Single mutations in a minibinder against a Caldilineae oxidoreductase domain protein

The target is a GFO/IDH/MocA-like oxidoreductase domain-containing protein from Caldilineae.

Target sequence: MQLVNSWFNFYLSPENSRNIRLDASLVGGSLWDVGVYPNSMAITMIDQGAPRSVFASQIVGESGVDVAMRGQLVFGNGAVGQVSSGFRTPFREGALIVGDEGILNLVEPWKPGLKGEPSRMVLTGRSGADEEIVTPAIDPYLCEVQAMEACVLDGAAPVVPLSLRRAFLQSALAQYASAASGEAVTLRV

Starting binder sequence: MKLVSATQISADIMLFVEEDDDTGEKIPYAAIKDDDGDWEILSPDGEVFPISDFLLEEILEKINS

Computed backbone of the complex, before any changes:
């Protein structure tokens, strides 16, 4: 596995200043609110624990929280996660999982149709031939939890071990630190 | 350093922000409950260390305020 590219963005009006997502006293921010999903996707799929190096940039809104976060995660085996989240674009979610044997496109990894809509995956092999995989509609909330604890490819149990929870948090904290300093953060993992 | 914000996002995870008294820099941290039920702190550079009773009480007070 070489690359996971994943994103979760939607539009949240800056005039809605009482929304908890924009409330710095409740921590808030786009990375903690929705960026945790692309972040956990990259870490889980690459399966190398926490990234070795993190570089990120952000847009800080009027309330002092990030309204956009864009991170590059470099892992010990050389694999890369490229993750983004934000409150300032139209709704878009997704993930691309890239290896030498193919590309898996998770079209709607966290909102497989807001109750009642099936989700889609597209597998593209080395030949460039596509295979579409349609999964049954499931509760979007349950799907989001399972994406953080187990991935579609791996079928693992829903329990997320402590080491994986640490890796998710270490990556997110490093993204905030990198975005604030303008420099890459090396994680001692 | 002073605690400026905190929230609990799950039974096992709290987020908090401290501000450097001299520079005003806001530094994010997380606290995570280990398998023994003890809280540990994660820093932005990836270090892990135990939480003091004083800081834990301060975080919980901030969350409940």
């Amino acid at each position: 596995m070489q690359l996971v590219n994943s994103w979760f963005n939607f539009y949240l009006s800056p005039e809605n200043s009482r929304n908890i997502r924009l409330d710095a006293s409740l921590v808030g921010g786009s990375l903690w609110d929705v960026g945790v999903y692309p972040n956990s996707m990259a870490i889980t799929m690459i399966d190398q624990g926490a990234p070795r190096s993190v570089f990120a940039s952000q847009i800080v809104g009027e309330s002092g929280v990030d309204v956009a976060m864009r991170g590059q995660l470099v892992f010990g085996n050389g694999a890369v996660g490229q993750v983004s989240s934000g409150f300032r674009t139209p709704f878009r979610e997704g993930a691309l999982i890239v290896g030498d044997e193919g590309i898996l496109n998770l079209v709607e990894p966290w909102k497989p149709g807001l109750k009642g809509e099936p989700s889609r995956m597209v597998l593209t092999g080395r030949s460039g031939a596509d295979e579409e995989i349609v999964t049954p509609a499931i509760d979007p909330y349950l799907c989001e939890v399972q994406a953080m604890e187990a991935c579609v490819l791996d079928g693992a149990a829903p329990v997320v071990p402590l080491s994986l929870r640490r890796a998710f948090l270490q990556s997110a904290l490093a993204q905030y630190a990198s975005a604030a300093s303008g420099e890459a953060v090396t994680l001692r993992v | 350093m002073k605690l400026v914000s905190a929230t609990q996002i799950s039974a096992d995870i709290m987020l908090f922000v401290e501000e450097d008294d001299d520079t005003g820099e806001k530094i994010p941290y997380a606290a995570i409950k280990d398998d023994d039920g003890d809280w540990e702190i994660l820093s932005p550079d990836g270090e892990v260390f135990p939480i003091s009773d004083f800081l834990l009480e301060e975080i919980l007070e901030k969350i409940n305020s």

All structures and binding outcomes here are computed predictions rather than measurements.

The first mutant carries D34N on the binder, and its predicted affinity matches that of the parent sequence, initially the starting design. In strand 3, D34 only grazes target L162, and N34 grazes target L162 and R166, suggesting that the charge matters little. D34 is retained.

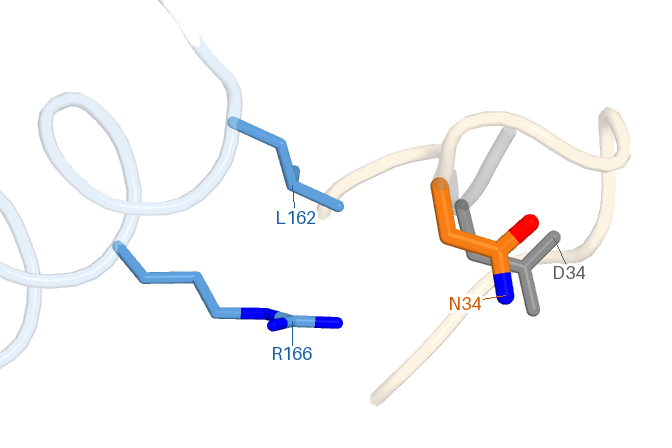
D34N near target L162 and R166, with the old side chain gray, the new one orange and target residues blue. Only one of the repeated predictions is pictured each time, with dashes for its possible hydrogen bonds; a bond that most other predictions lack is treated as absent in the text.

The E40W mutant is predicted to engage the target less strongly than the parent sequence does. Binder E40, in strand 4, forms a salt bridge with target R166, whereas tryptophan hardly reaches that arginine. Losing the charge pair probably explains the decline, and E40 stays.

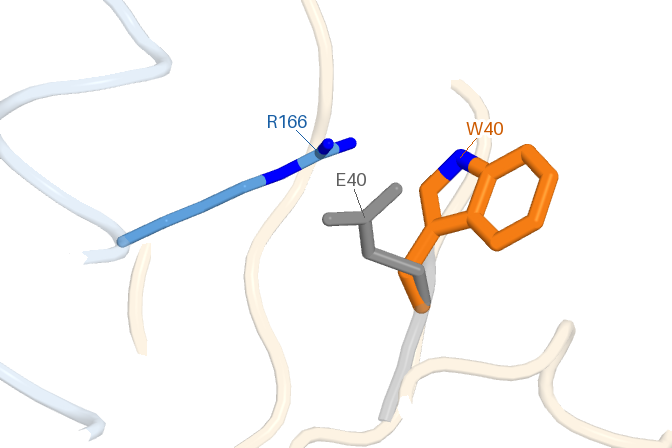
E40W with target R166.

With T7S, the binder is expected to bind about as tightly. Either residue in strand 1 rests against target L26 and V27, so the threonine methyl group appears dispensable. The mutation is not kept.

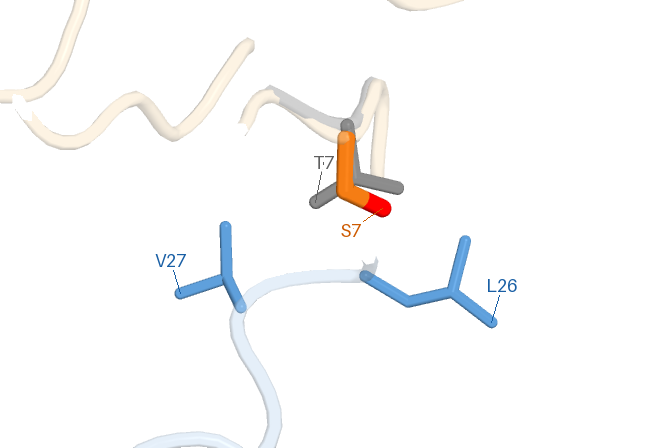
T7S with target L26 and V27.

Introduced into the parent sequence, L15F produces a predicted loss in binding. Binder L15, in strand 2, lies against target V27 and W32, while phenylalanine meets target W32, L173 and Y176. Other contacts rearrange, with some gained but binder S5 and T7 leaving target S25 and L26, respectively. The ring may shift how the sheet sits, and L15 stays.

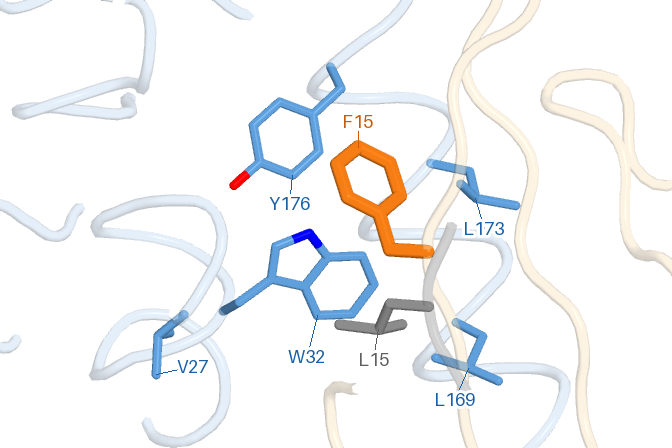
L15F with target V27, W32, L169, L173 and Y176.

In the L15I mutant, modelled recognition of the target is essentially intact. Isoleucine keeps target W32 but loses V27. Binder T7 also loses target L26, while binder E47 gains a salt bridge with target R188. An aliphatic residue of the same size seems tolerated, but it is not adopted.

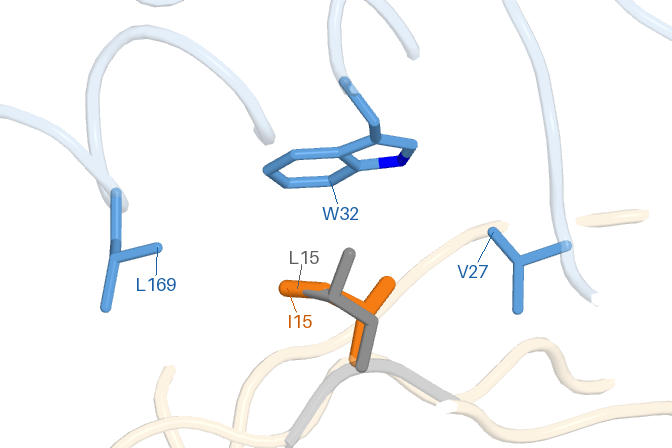
L15I with target V27, W32 and L169.

What G46D produces is weaker predicted binding. Binder G46, in strand 5, hydrogen-bonds through its backbone to target Q170. Aspartate also bonds to Q170, and adds contact with target L187 and a hydrogen bond to the target R188 backbone. These additions do not explain the loss, which might reflect backbone strain or a partly buried charge. G46 is retained.

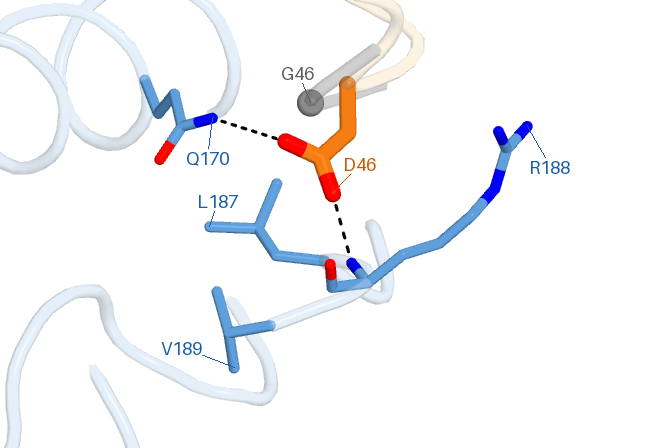
G46D with target Q170, L187, R188 and V189.

With I9Y on the binder, predicted affinity increases relative to the parent sequence. In strand 1, I9 has no stable contact, whereas tyrosine lies against target W32 and hydrogen-bonds to its backbone. The reach of a hydroxyl-tipped ring probably accounts for the gain, even though binder P28 loses target Y176. I9Y joins the parent sequence.

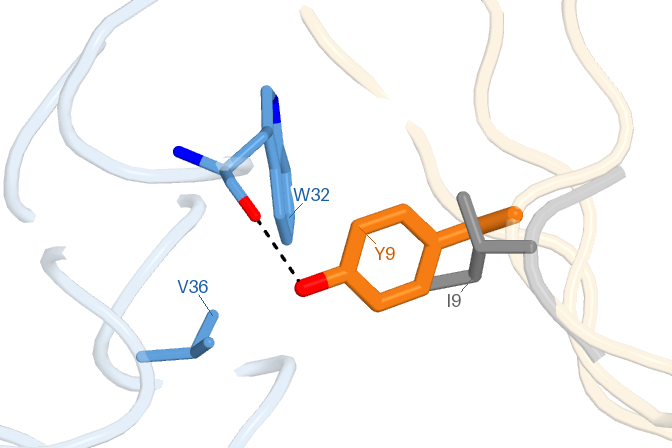
I9Y with target W32 and V36.

The I32L mutant is predicted to engage the target more strongly than this new parent sequence does. Binder I32, in strand 3, contacts target L162, R165 and L169. Leucine keeps these and adds target R166, while binder D34 settles against target L162. Branching farther from the backbone may fit this helical surface better. I32L is carried forward alongside I9Y.

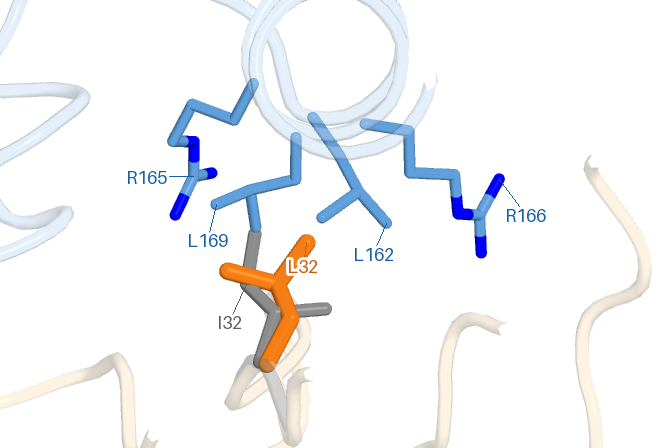
I32L with target L162, R165, R166 and L169.

With D45N, the binder is expected to bind about as tightly. Both versions of this loop residue form a backbone-to-backbone hydrogen bond with target R188, an interaction that needs no side-chain charge. D45 stays.

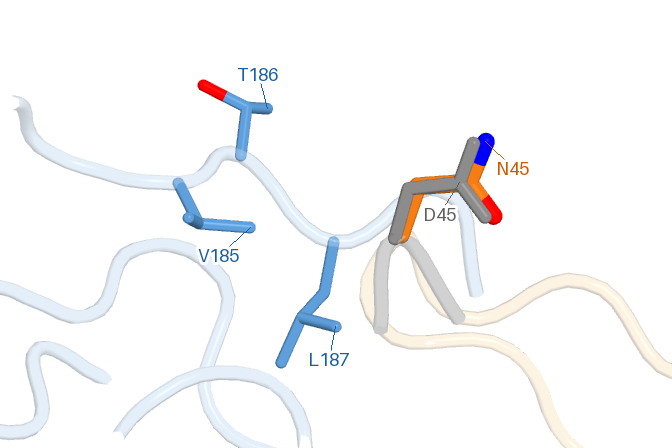
D45N with target V185, T186 and L187.

Introduced into the parent sequence, T7V produces no clear change in predicted binding. Valine replaces the hydroxyl with a methyl group and still touches target L26 and V27. Together with T7S, this suggests that several small residues serve here. T7 is retained.

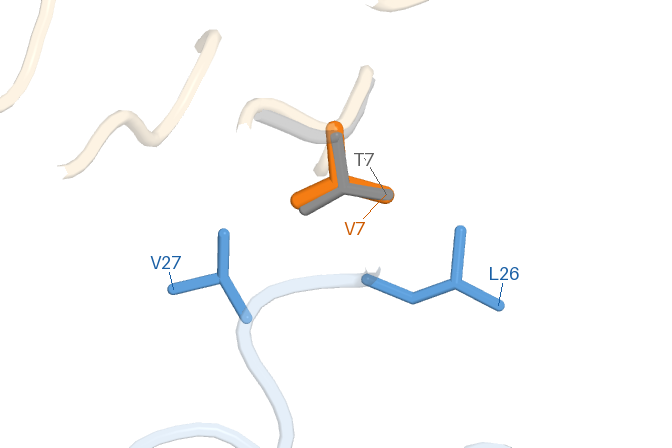
T7V with target L26 and V27.

In the L32F mutant, modelled recognition of the target is far poorer. Phenylalanine keeps target L162 and L169 but loses R165 and R166. Binder D34 also leaves target L162, although binder L42 gains target Q170 and L173. The rigid ring is probably too bulky for the space leucine fills, and L32 stays.

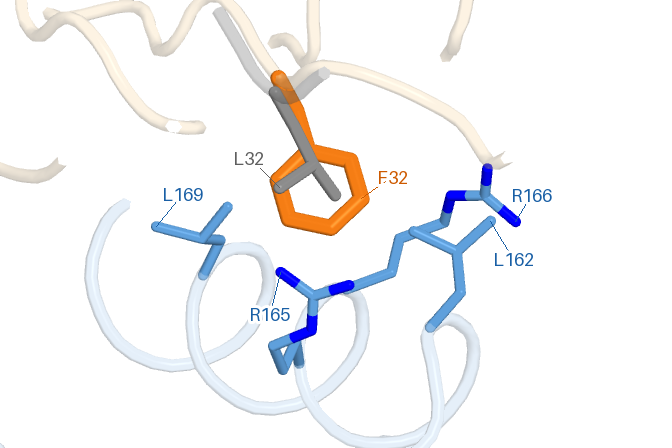
L32F with target L162, R165, R166 and L169.

What V17A produces is essentially unaltered predicted binding. Binder V17, in strand 2, merely brushes target V27, and alanine makes no lasting contact, so the position appears peripheral. The mutation is not kept.

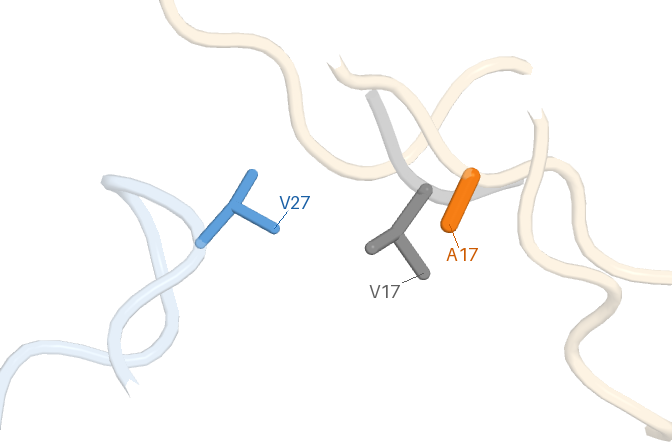
V17A with target V27.

With L15Y on the binder, predicted affinity falls sharply relative to the parent sequence. Tyrosine still meets target V27 and W32, but binder S5 loses target S25, binder P28 loses target L173, and binder A30 trades target L169 for L173. As with L15F, an aromatic ring seems to disturb the surrounding fit. L15 is retained.

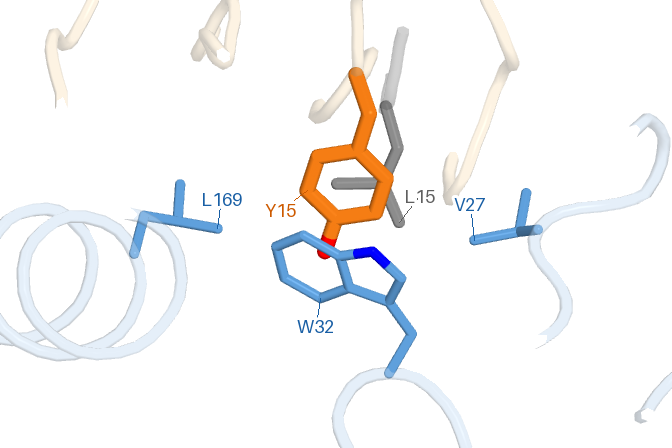
L15Y with target V27, W32 and L169.

The I13G mutant is predicted to engage the target less strongly than the parent sequence does. Removing this strand 2 side chain abolishes its contact with target L169. Binder Y9 also loses its packing and hydrogen bond with target W32, and binder D34 loses target L162. Isoleucine may both fill hydrophobic space and steady the sheet, and it stays.

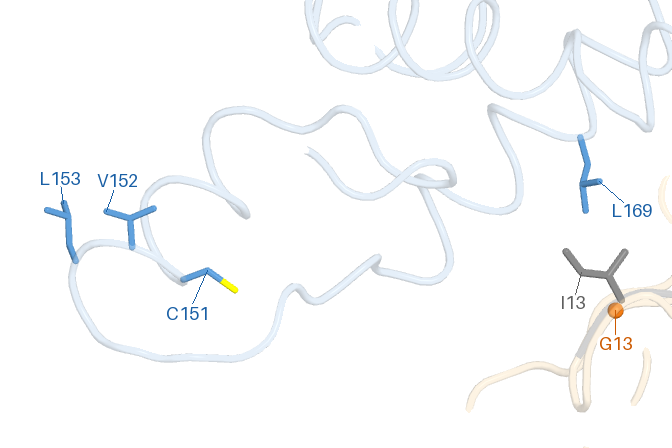
I13G with target C151, V152, L153 and L169.

With P44M, the binder is expected to bind less tightly. Both residues in this loop touch target L173 and A177, so the contacts leave the loss unexplained. Proline's rigidity may help shape the loop, and P44 is retained.

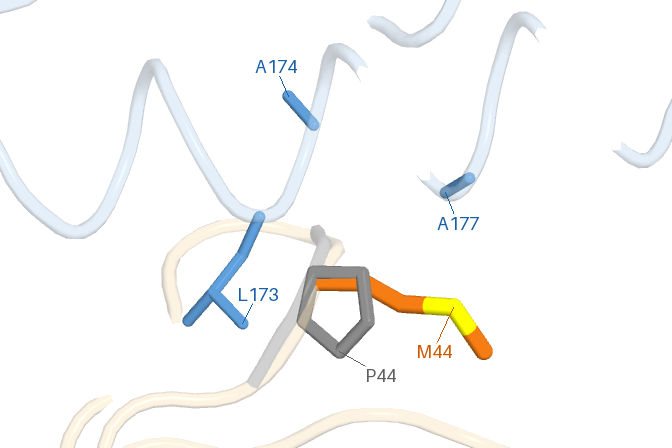
P44M with target L173, A174 and A177.

Introduced into the parent sequence, S10N leaves predicted binding about the same. Neither polar residue makes a persistent target contact from this strand 1 position, and S10 stays.

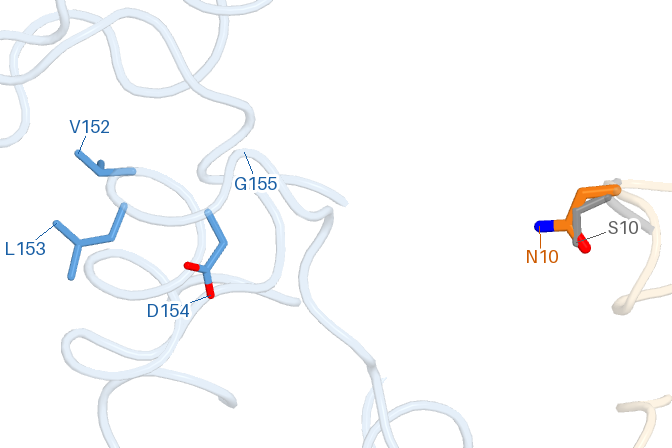
S10N with target V152, L153, D154 and G155.

In the E40W mutant, now made alongside I9Y and I32L, modelled recognition is again poorer. The salt bridge to target R166 disappears, and tryptophan finds no stable contact. Binder L32 loses target R165, while binder P28 regains target Y176. The repeated loss supports a role for the charge pair, and E40 is retained.

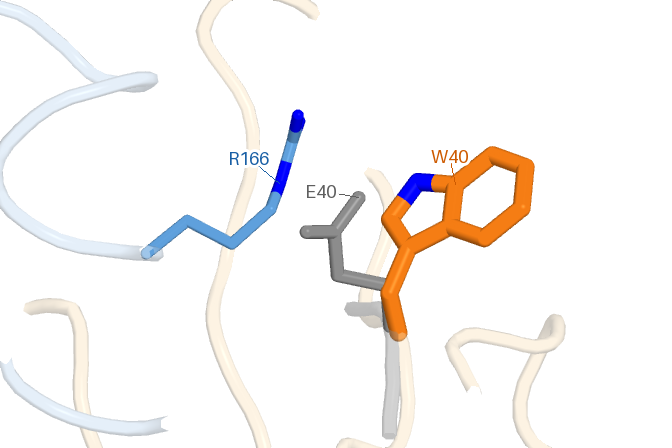
E40W with target R166.

What P28L produces is roughly unaltered predicted binding. Binder P28, in strand 3, touches target L173, and leucine additionally reaches target W32 and Y176. Binder A30 and L42 gain target L173 and Q170, respectively. The contacts do not explain why this wider packing brings no benefit, and the mutation is not kept.

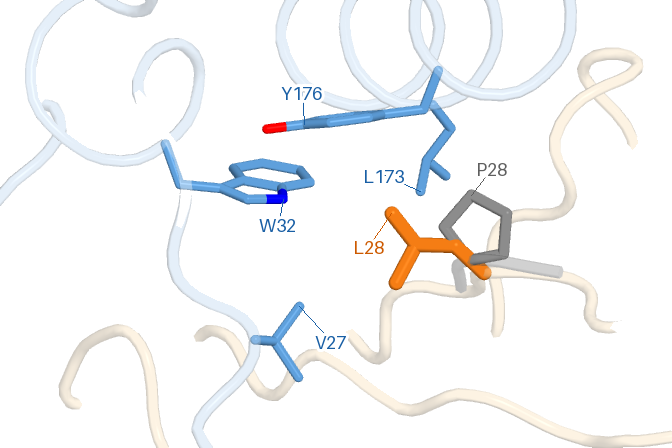
P28L with target V27, W32, L173 and Y176.

The best design overall carries I9Y and I32L. It is predicted to bind better than the starting design, and its interface is modelled with confidence.

Final binder sequence: MKLVSATQYSADIMLFVEEDDDTGEKIPYAALKDDDGDWEILSPDGEVFPISDFLLEEILEKINS

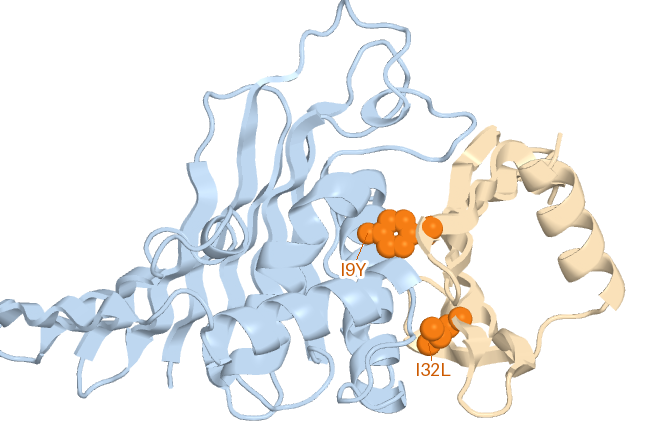
The final complex, with the target pale blue, the binder pale orange and the side chains changed by I9Y and I32L as orange spheres.

Against this target, the predictions favor a sheet that presents aliphatic side chains to the helical surface around target L162 and L169. Binder I13, A30, L32 and L42 cover this region, with leucine preferred to isoleucine at binder position 32. Around target W32, they favor leucine or isoleucine at binder position 15 and a tyrosine at position 9 that can both pack and hydrogen-bond.

They also favor glutamate at binder position 40 opposite target R166, proline at 44 against target L173 and A177, and glycine at 46 beside target Q170. Binder D35 and E47 form salt bridges with target R165 and R188 in the final model, although no mutant tests them. Binder positions 7, 10, 17, 28, 34 and 45 tolerate the substitutions tried. The predictions disfavor aromatic rings at binder positions 15 and 32, tryptophan at 40, glycine at 13, methionine at 44 and aspartate at 46, and extra contacts alone do not reliably improve predicted binding.